# A nanobody on a helical face of a transcriptional regulator

## The starting pose

The starting design was a 113-residue nanobody placed against a largely helical surface of a transcriptional regulator from Candidatus Marinimicrobia, possibly a single domain of that protein. All structures and outcomes here were predicted by computer, and none was tested experimentally.

Target sequence: MKQPRLHPEILTVLSNYSNRTELEDFLLDLLTPNEIVEIGNRWELIKLLVDGVPQRVIAKQLGISLGKISRGARELKYGHDGFKKALQFILTQSKTNPA

Starting nanobody: QVQLVESGGGLVQPGRSLRLSCAASGYIDNILLQAWYRQAPGKQRELVASITDSGSTLYADSVKGRFTISRDNGKNTVYLQMNSLKPEDTAVYYCNVGLSKYWGQGTQVTVSS

Structure prediction before any mutation:
């Protein structure tokens, strides 16, 4: 079985936004409320995993199952390197933003 | 539980090179992201370079083409090769593992005629 791919038109749309409000509007239309919550939780657990926080602690802190955390850990280590590159980008945002 | 020790800083003339090292000790499960930051007097700490365990790198615009981040095969030491140093590179350089949790004590780099 080939690994699933995102619809190419969705990739085109996502990669062409420069306005955060418009990007968020599109994603809010596209995703269910549960999916929005799950995306946020997944991002937060990934950050904790990269900081070496034990999975049991993450589960308690975020109120999410060990199964979801274990899946996040597998994708972080064996996935497409997308989370790590996104984290590198986020590092530039928080350190260069003047108060 | 994780300790980071920077070394290799010093006083050098403009145009010269330095190589910083950061050795990690203690227990951490899989070091996935490592970085160098710097803080000049009166300025905020800024990212200089980062590297993932797969080798993907990212550099601040001010150092692209002059600085190179790298890791050893053991993955517990990260390096910053700093070429063509300028007075503007003068700062305390900090090693970081992960996102915000593990930091070294810093090593001073001074570029001055």

Residues are numbered sequentially along each chain, without an antibody numbering scheme. The binder's L32 and L33 in CDR1, L99 in CDR3 and framework L47 covered a mostly nonpolar patch that included the target's V50, L76, L87 and L91. CDR2 met the polar target residues D81, K84 and Q88. A script chose the swaps, all in the binder, and each candidate was built on and compared with the running best.

## CDR2 and CDR3

D53→N/S56→L seemed to diminish predicted affinity. In CDR2, the salt bridge from D53 to target K84 became a hydrogen bond from a neutral amide. L56 kept the backbone hydrogen bond to target Q88 but lay against the charged D81 and K85. Either the lost charge or the poorly matched leucine could have been responsible.

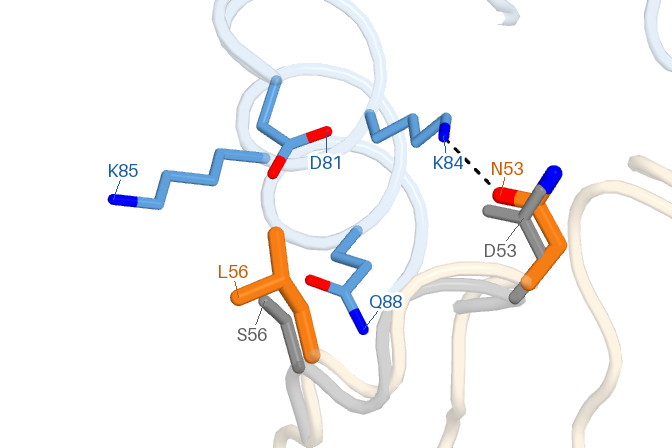
D53→N/S56→L beside target D81, K84, K85 and Q88, with old side chains gray, new ones orange and target residues blue. Dashes in these pictures mark polar contacts in a single prediction; some don't hold up in repeat predictions, and the text doesn't count them.

In the S56→N/S100→E variant, the modelled interaction was strengthened, and this candidate became the running best. N56 retained the backbone bond to target Q88. In CDR3, S100 had only grazed target D51, whereas E100 rested against L91, plausibly through the nonpolar stem of its longer side chain.

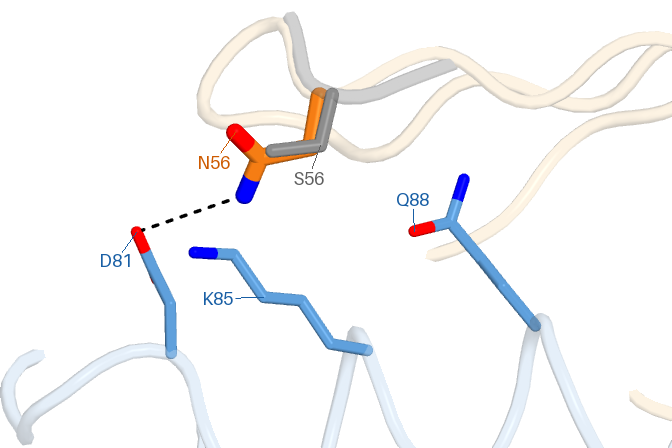
S56→N with target D81, K85 and Q88.

S50→E/L58→Y brought a large loss of predicted affinity. In CDR2, S50 had hydrogen-bonded to target Q88, and L58 had covered Q88 and T92. The variant could not be placed reliably, so its contacts were unknown, but larger side chains may have crowded Q88.

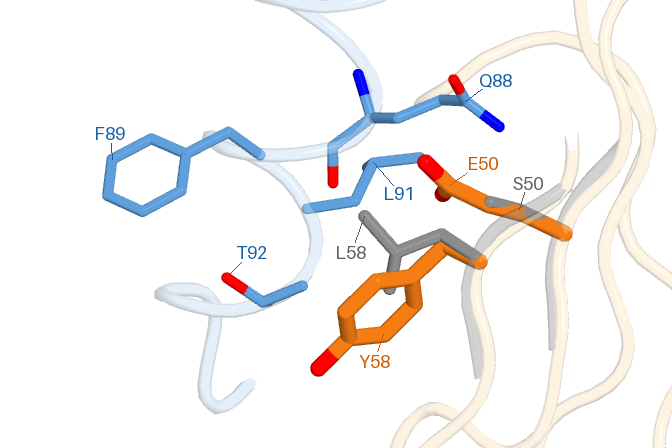
S50→E/L58→Y laid onto the earlier design's pose, with target Q88, F89, L91 and T92.

G98→Y/Y102→F appeared to lower computed affinity. In CDR3, Y98 pressed on target D51, which glycine had scarcely reached, and F102 lost the tyrosine's faint contact there. Binder L99 still touched D51 but lost its backbone hydrogen bond to it, suggesting that the loop had shifted.

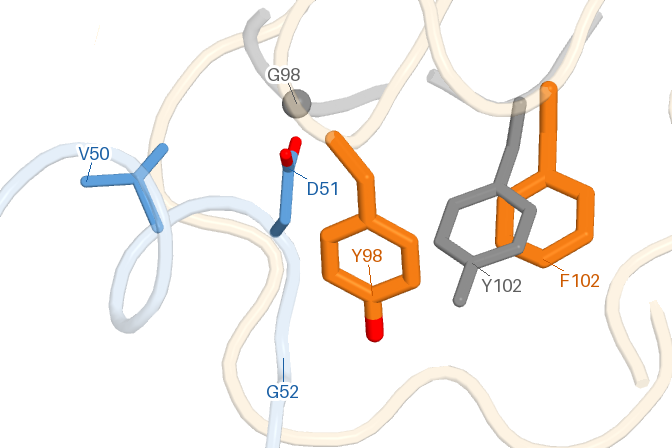
G98→Y/Y102→F near target V50, D51 and G52.

## Around the target's K84, Q88 and L91

In the L33→N/I51→V variant, the predicted interaction was greatly weakened. L33 had sat against target Q88 and L91, while N33 only brushed them and V50. CDR2 position 51 remained marginal to the interface. The likelier cause was a polar amide replacing leucine on a largely nonpolar surface.

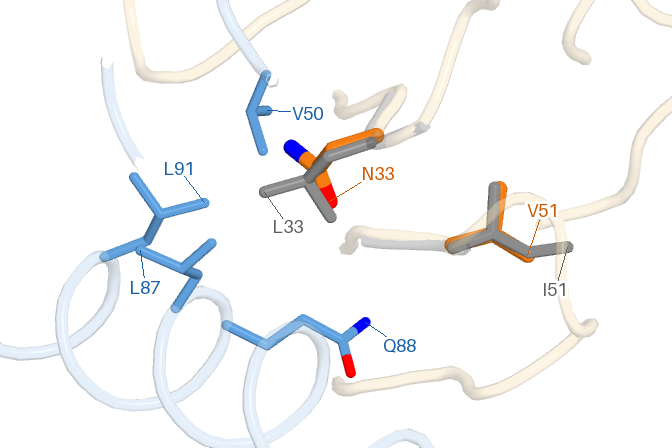
L33→N/I51→V with target V50, L87, Q88 and L91.

N56→K/E100→P produced a large drop in expected affinity. With no dependable pose, the fate of the backbone bond from position 56 to target Q88, and of the contact from position 100 to L91, could not be read. Lysine may have been repelled by target K85, or proline may have distorted CDR3.

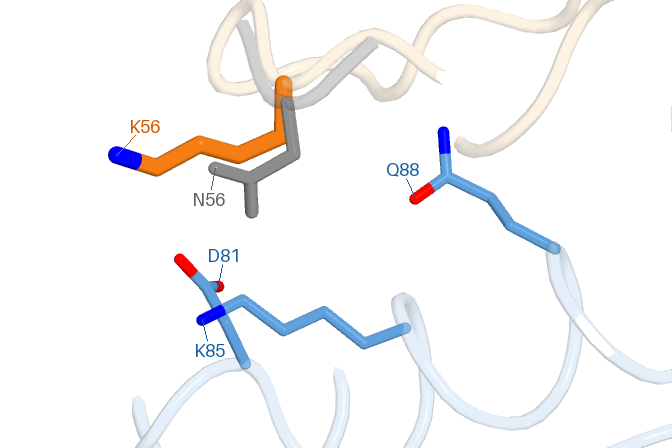
N56→K beside target D81, K85 and Q88.

D53→E/Y102→F seemed to reduce modelled affinity. E53 still formed the salt bridge with target K84, and F102 skimmed D51 as the tyrosine had. These contacts did not explain the decline.

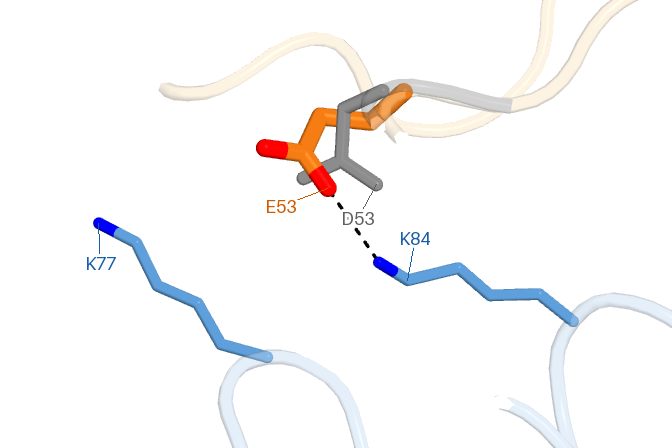
D53→E with target K77 and K84.

In the S54→D/E100→N variant, the computed interaction was weakened. In CDR2, S54 had hydrogen-bonded to target D81, whereas D54 gained a salt bridge with K84 but put its negative charge next to that of D81. The shorter N100 made only glancing contact with target L91, S94 and T96, and binder L99 lost contact with V50. Repulsion and looser packing may together have outweighed the new bridge.

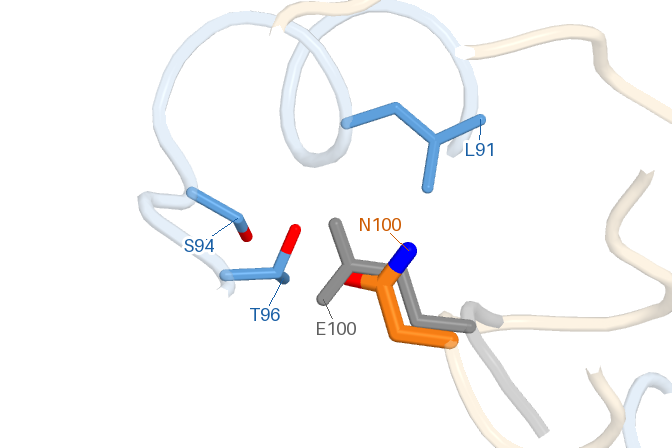
E100→N near target L91, S94 and T96.

## Around the target's D51 and K77

N30→D/K101→R left predicted affinity about level, and the running best was unchanged. In CDR1, a hydrogen bond to target K77 became a salt bridge, while R101 in CDR3 lay against D51 as the lysine had. A bridge at the edge of an interface may add little, because water competes for both charges.

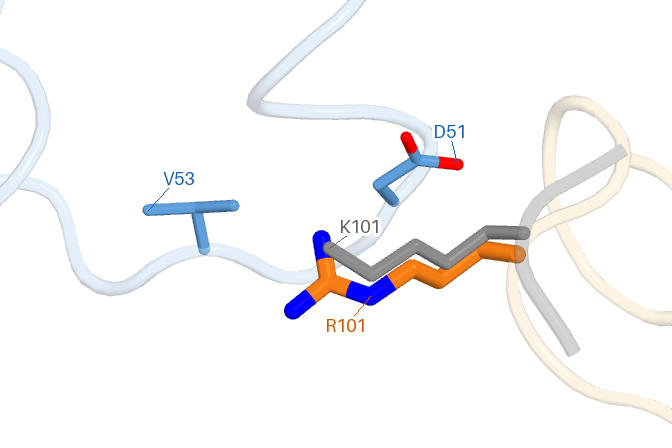
K101→R with target D51 and V53.

L33→V/S54→K appeared to cut modelled affinity sharply. The smaller V33 touched target V50 but gave up the leucine's hold on Q88 and L91. K54 reached the backbone of target K77 and lay against D81, but it lost the serine's hydrogen bond to D81 and approached the like-charged K84. An underfilled patch and repulsion were both plausible causes.

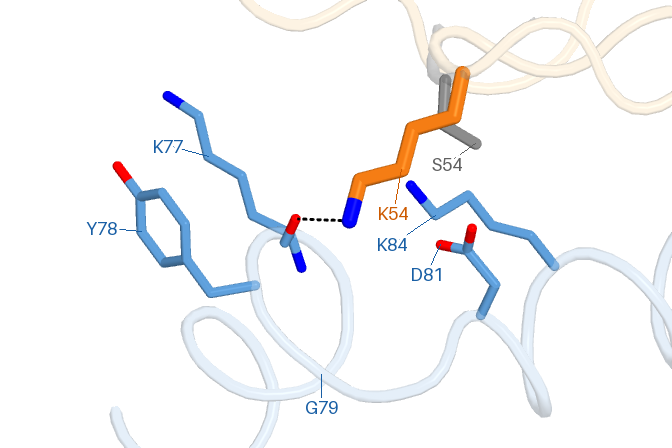
S54→K among target K77, Y78, G79, D81 and K84.

In the I51→V/G98→A variant, the predicted interaction was weakened. V51, like isoleucine, hardly reached target Q88, and A98 added contact with D51. As with the earlier tyrosine, touching D51 from position 98 came with a decline, so CDR3 may have needed the small size or flexibility of glycine.

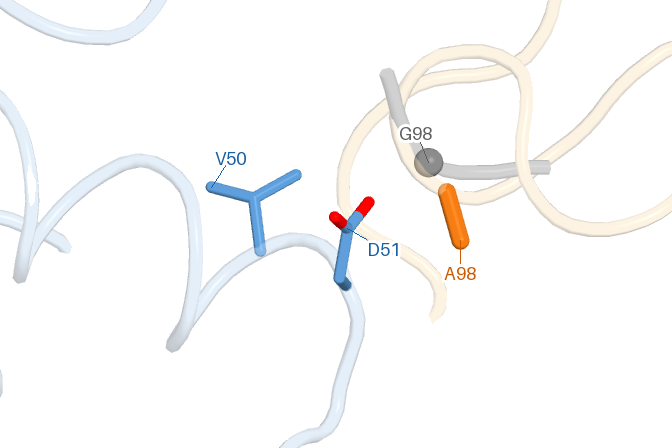
G98→A next to target V50 and D51.

T52→V/L99→P gave a loss of computed affinity. In CDR2, V52 kept the threonine's contacts with target K84 and Q88. P99 still touched L87 and L91 but lost the leucine's reach to K47 and V50, along with the backbone bond to D51, which proline has no amide hydrogen to donate. Binder E100 also slipped off L91, so the damage probably lay in CDR3.

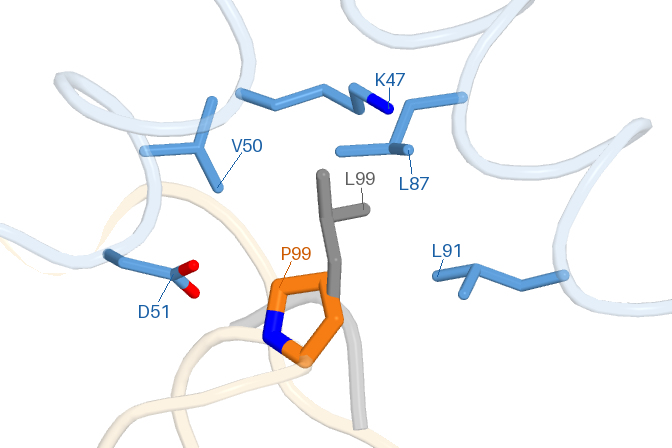
L99→P with target K47, V50, D51, L87 and L91.

## From the target's V50 to T92

L32→Y/T52→S seemed to enhance predicted affinity and was carried forward. Y32 covered target V50 and L76 as the leucine had, now with a broad ring. S52 kept K84 but no longer leaned on Q88. Binder L33 gained contact with target V50 and L87, and S54 gained a hydrogen bond to K84, suggesting that both loops had settled more snugly.

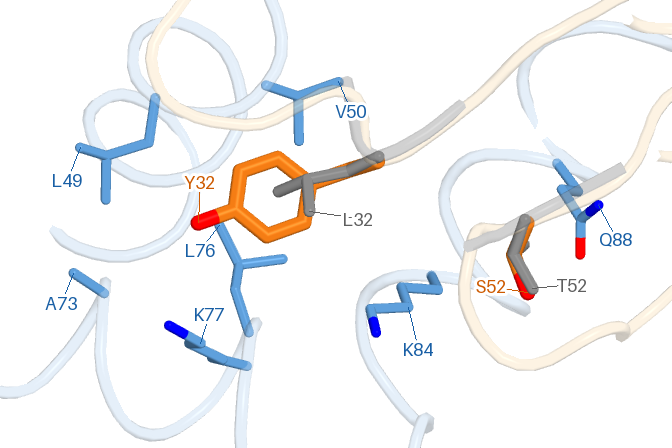
L32→Y/T52→S with target V50, L76, K77, K84 and Q88.

In the L33→I/L58→Y variant, the modelled interaction was strengthened, making it the running best. I33 touched the same V50, L87 and Q88 as the leucine, and Y58 kept target T92 while releasing Q88. Better shape fit was possible, though the contacts did not show it. Since Y58 was accommodated here, S50→E became the likelier cause of the earlier loss of the pose.

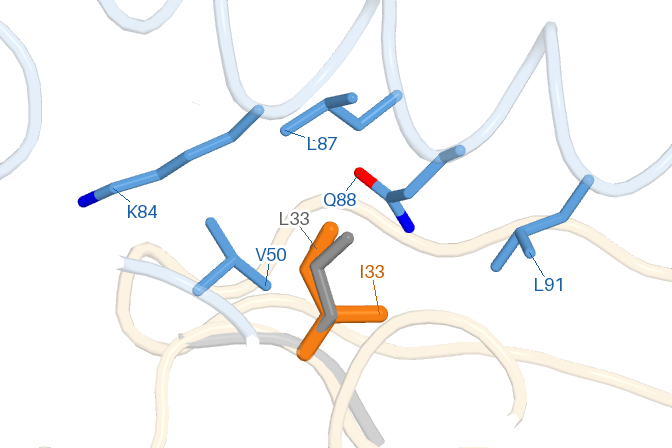
L33→I with target V50, K84, L87, Q88 and L91.

I33→L/S52→T led to a loss of expected affinity. Both swaps restored starting residues. T52 again touched target Q88 as well as K84, and L33 sat on Q88 and L91, giving up V50 and L87. The threonine's extra methyl may have nudged CDR1 off that part of the patch.

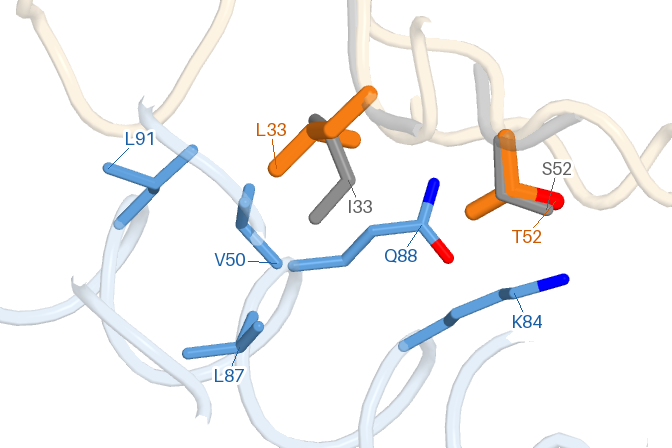
I33→L/S52→T with target V50, K84, L87, Q88 and L91.

S52→T/E100→G appeared to diminish computed affinity. T52 regained target Q88, while G100 had no lasting contact to replace that of glutamate with L91. Binder Y32 lost its contact with K77, and I33 its contact with Q88. The result again pointed toward serine at 52, although neither swap was tested alone.

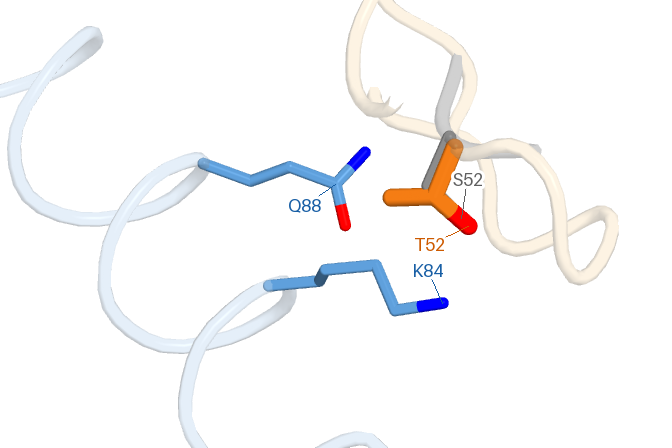
S52→T beside target K84 and Q88.

## What the target wants

The best design carried L32→Y/L33→I/T52→S/S56→N/L58→Y/S100→E. Its predicted binding was far better than that of the starting design, and its interface was modelled with confidence.

Final nanobody: QVQLVESGGGLVQPGRSLRLSCAASGYIDNIYIQAWYRQAPGKQRELVASISDSGNTYYADSVKGRFTISRDNGKNTVYLQMNSLKPEDTAVYYCNVGLEKYWGQGTQVTVSS

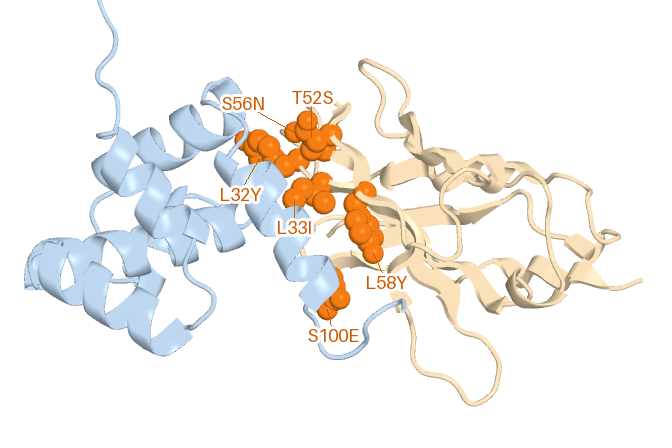
The final complex, with the target pale blue, the binder pale orange and side chains that differ from the start as orange spheres.

Because swaps came in pairs, single-position preferences remained inferences. The predictions favored ample, largely nonpolar side chains over the target's V50, L76, L87, L91 and T92: tyrosine at binder positions 32 and 58, isoleucine at 33, and leucine at 47 and 99. In CDR3 they also favored glycine at 98, a backbone at 99 able to hydrogen-bond to target D51, and a long glutamate at 100 reaching L91.

Along the target's D81, K84 and Q88, they favored compact polar residues in CDR2: serine at 50, 52 and 54, aspartate at 53 for the K84 salt bridge, and asparagine at 56. The changes to avoid, on these predictions, were a polar or undersized residue at 33, glutamate at 50, either charge at 54 between the target's D81 and K84, leucine or lysine at 56, and proline at 99 or 100.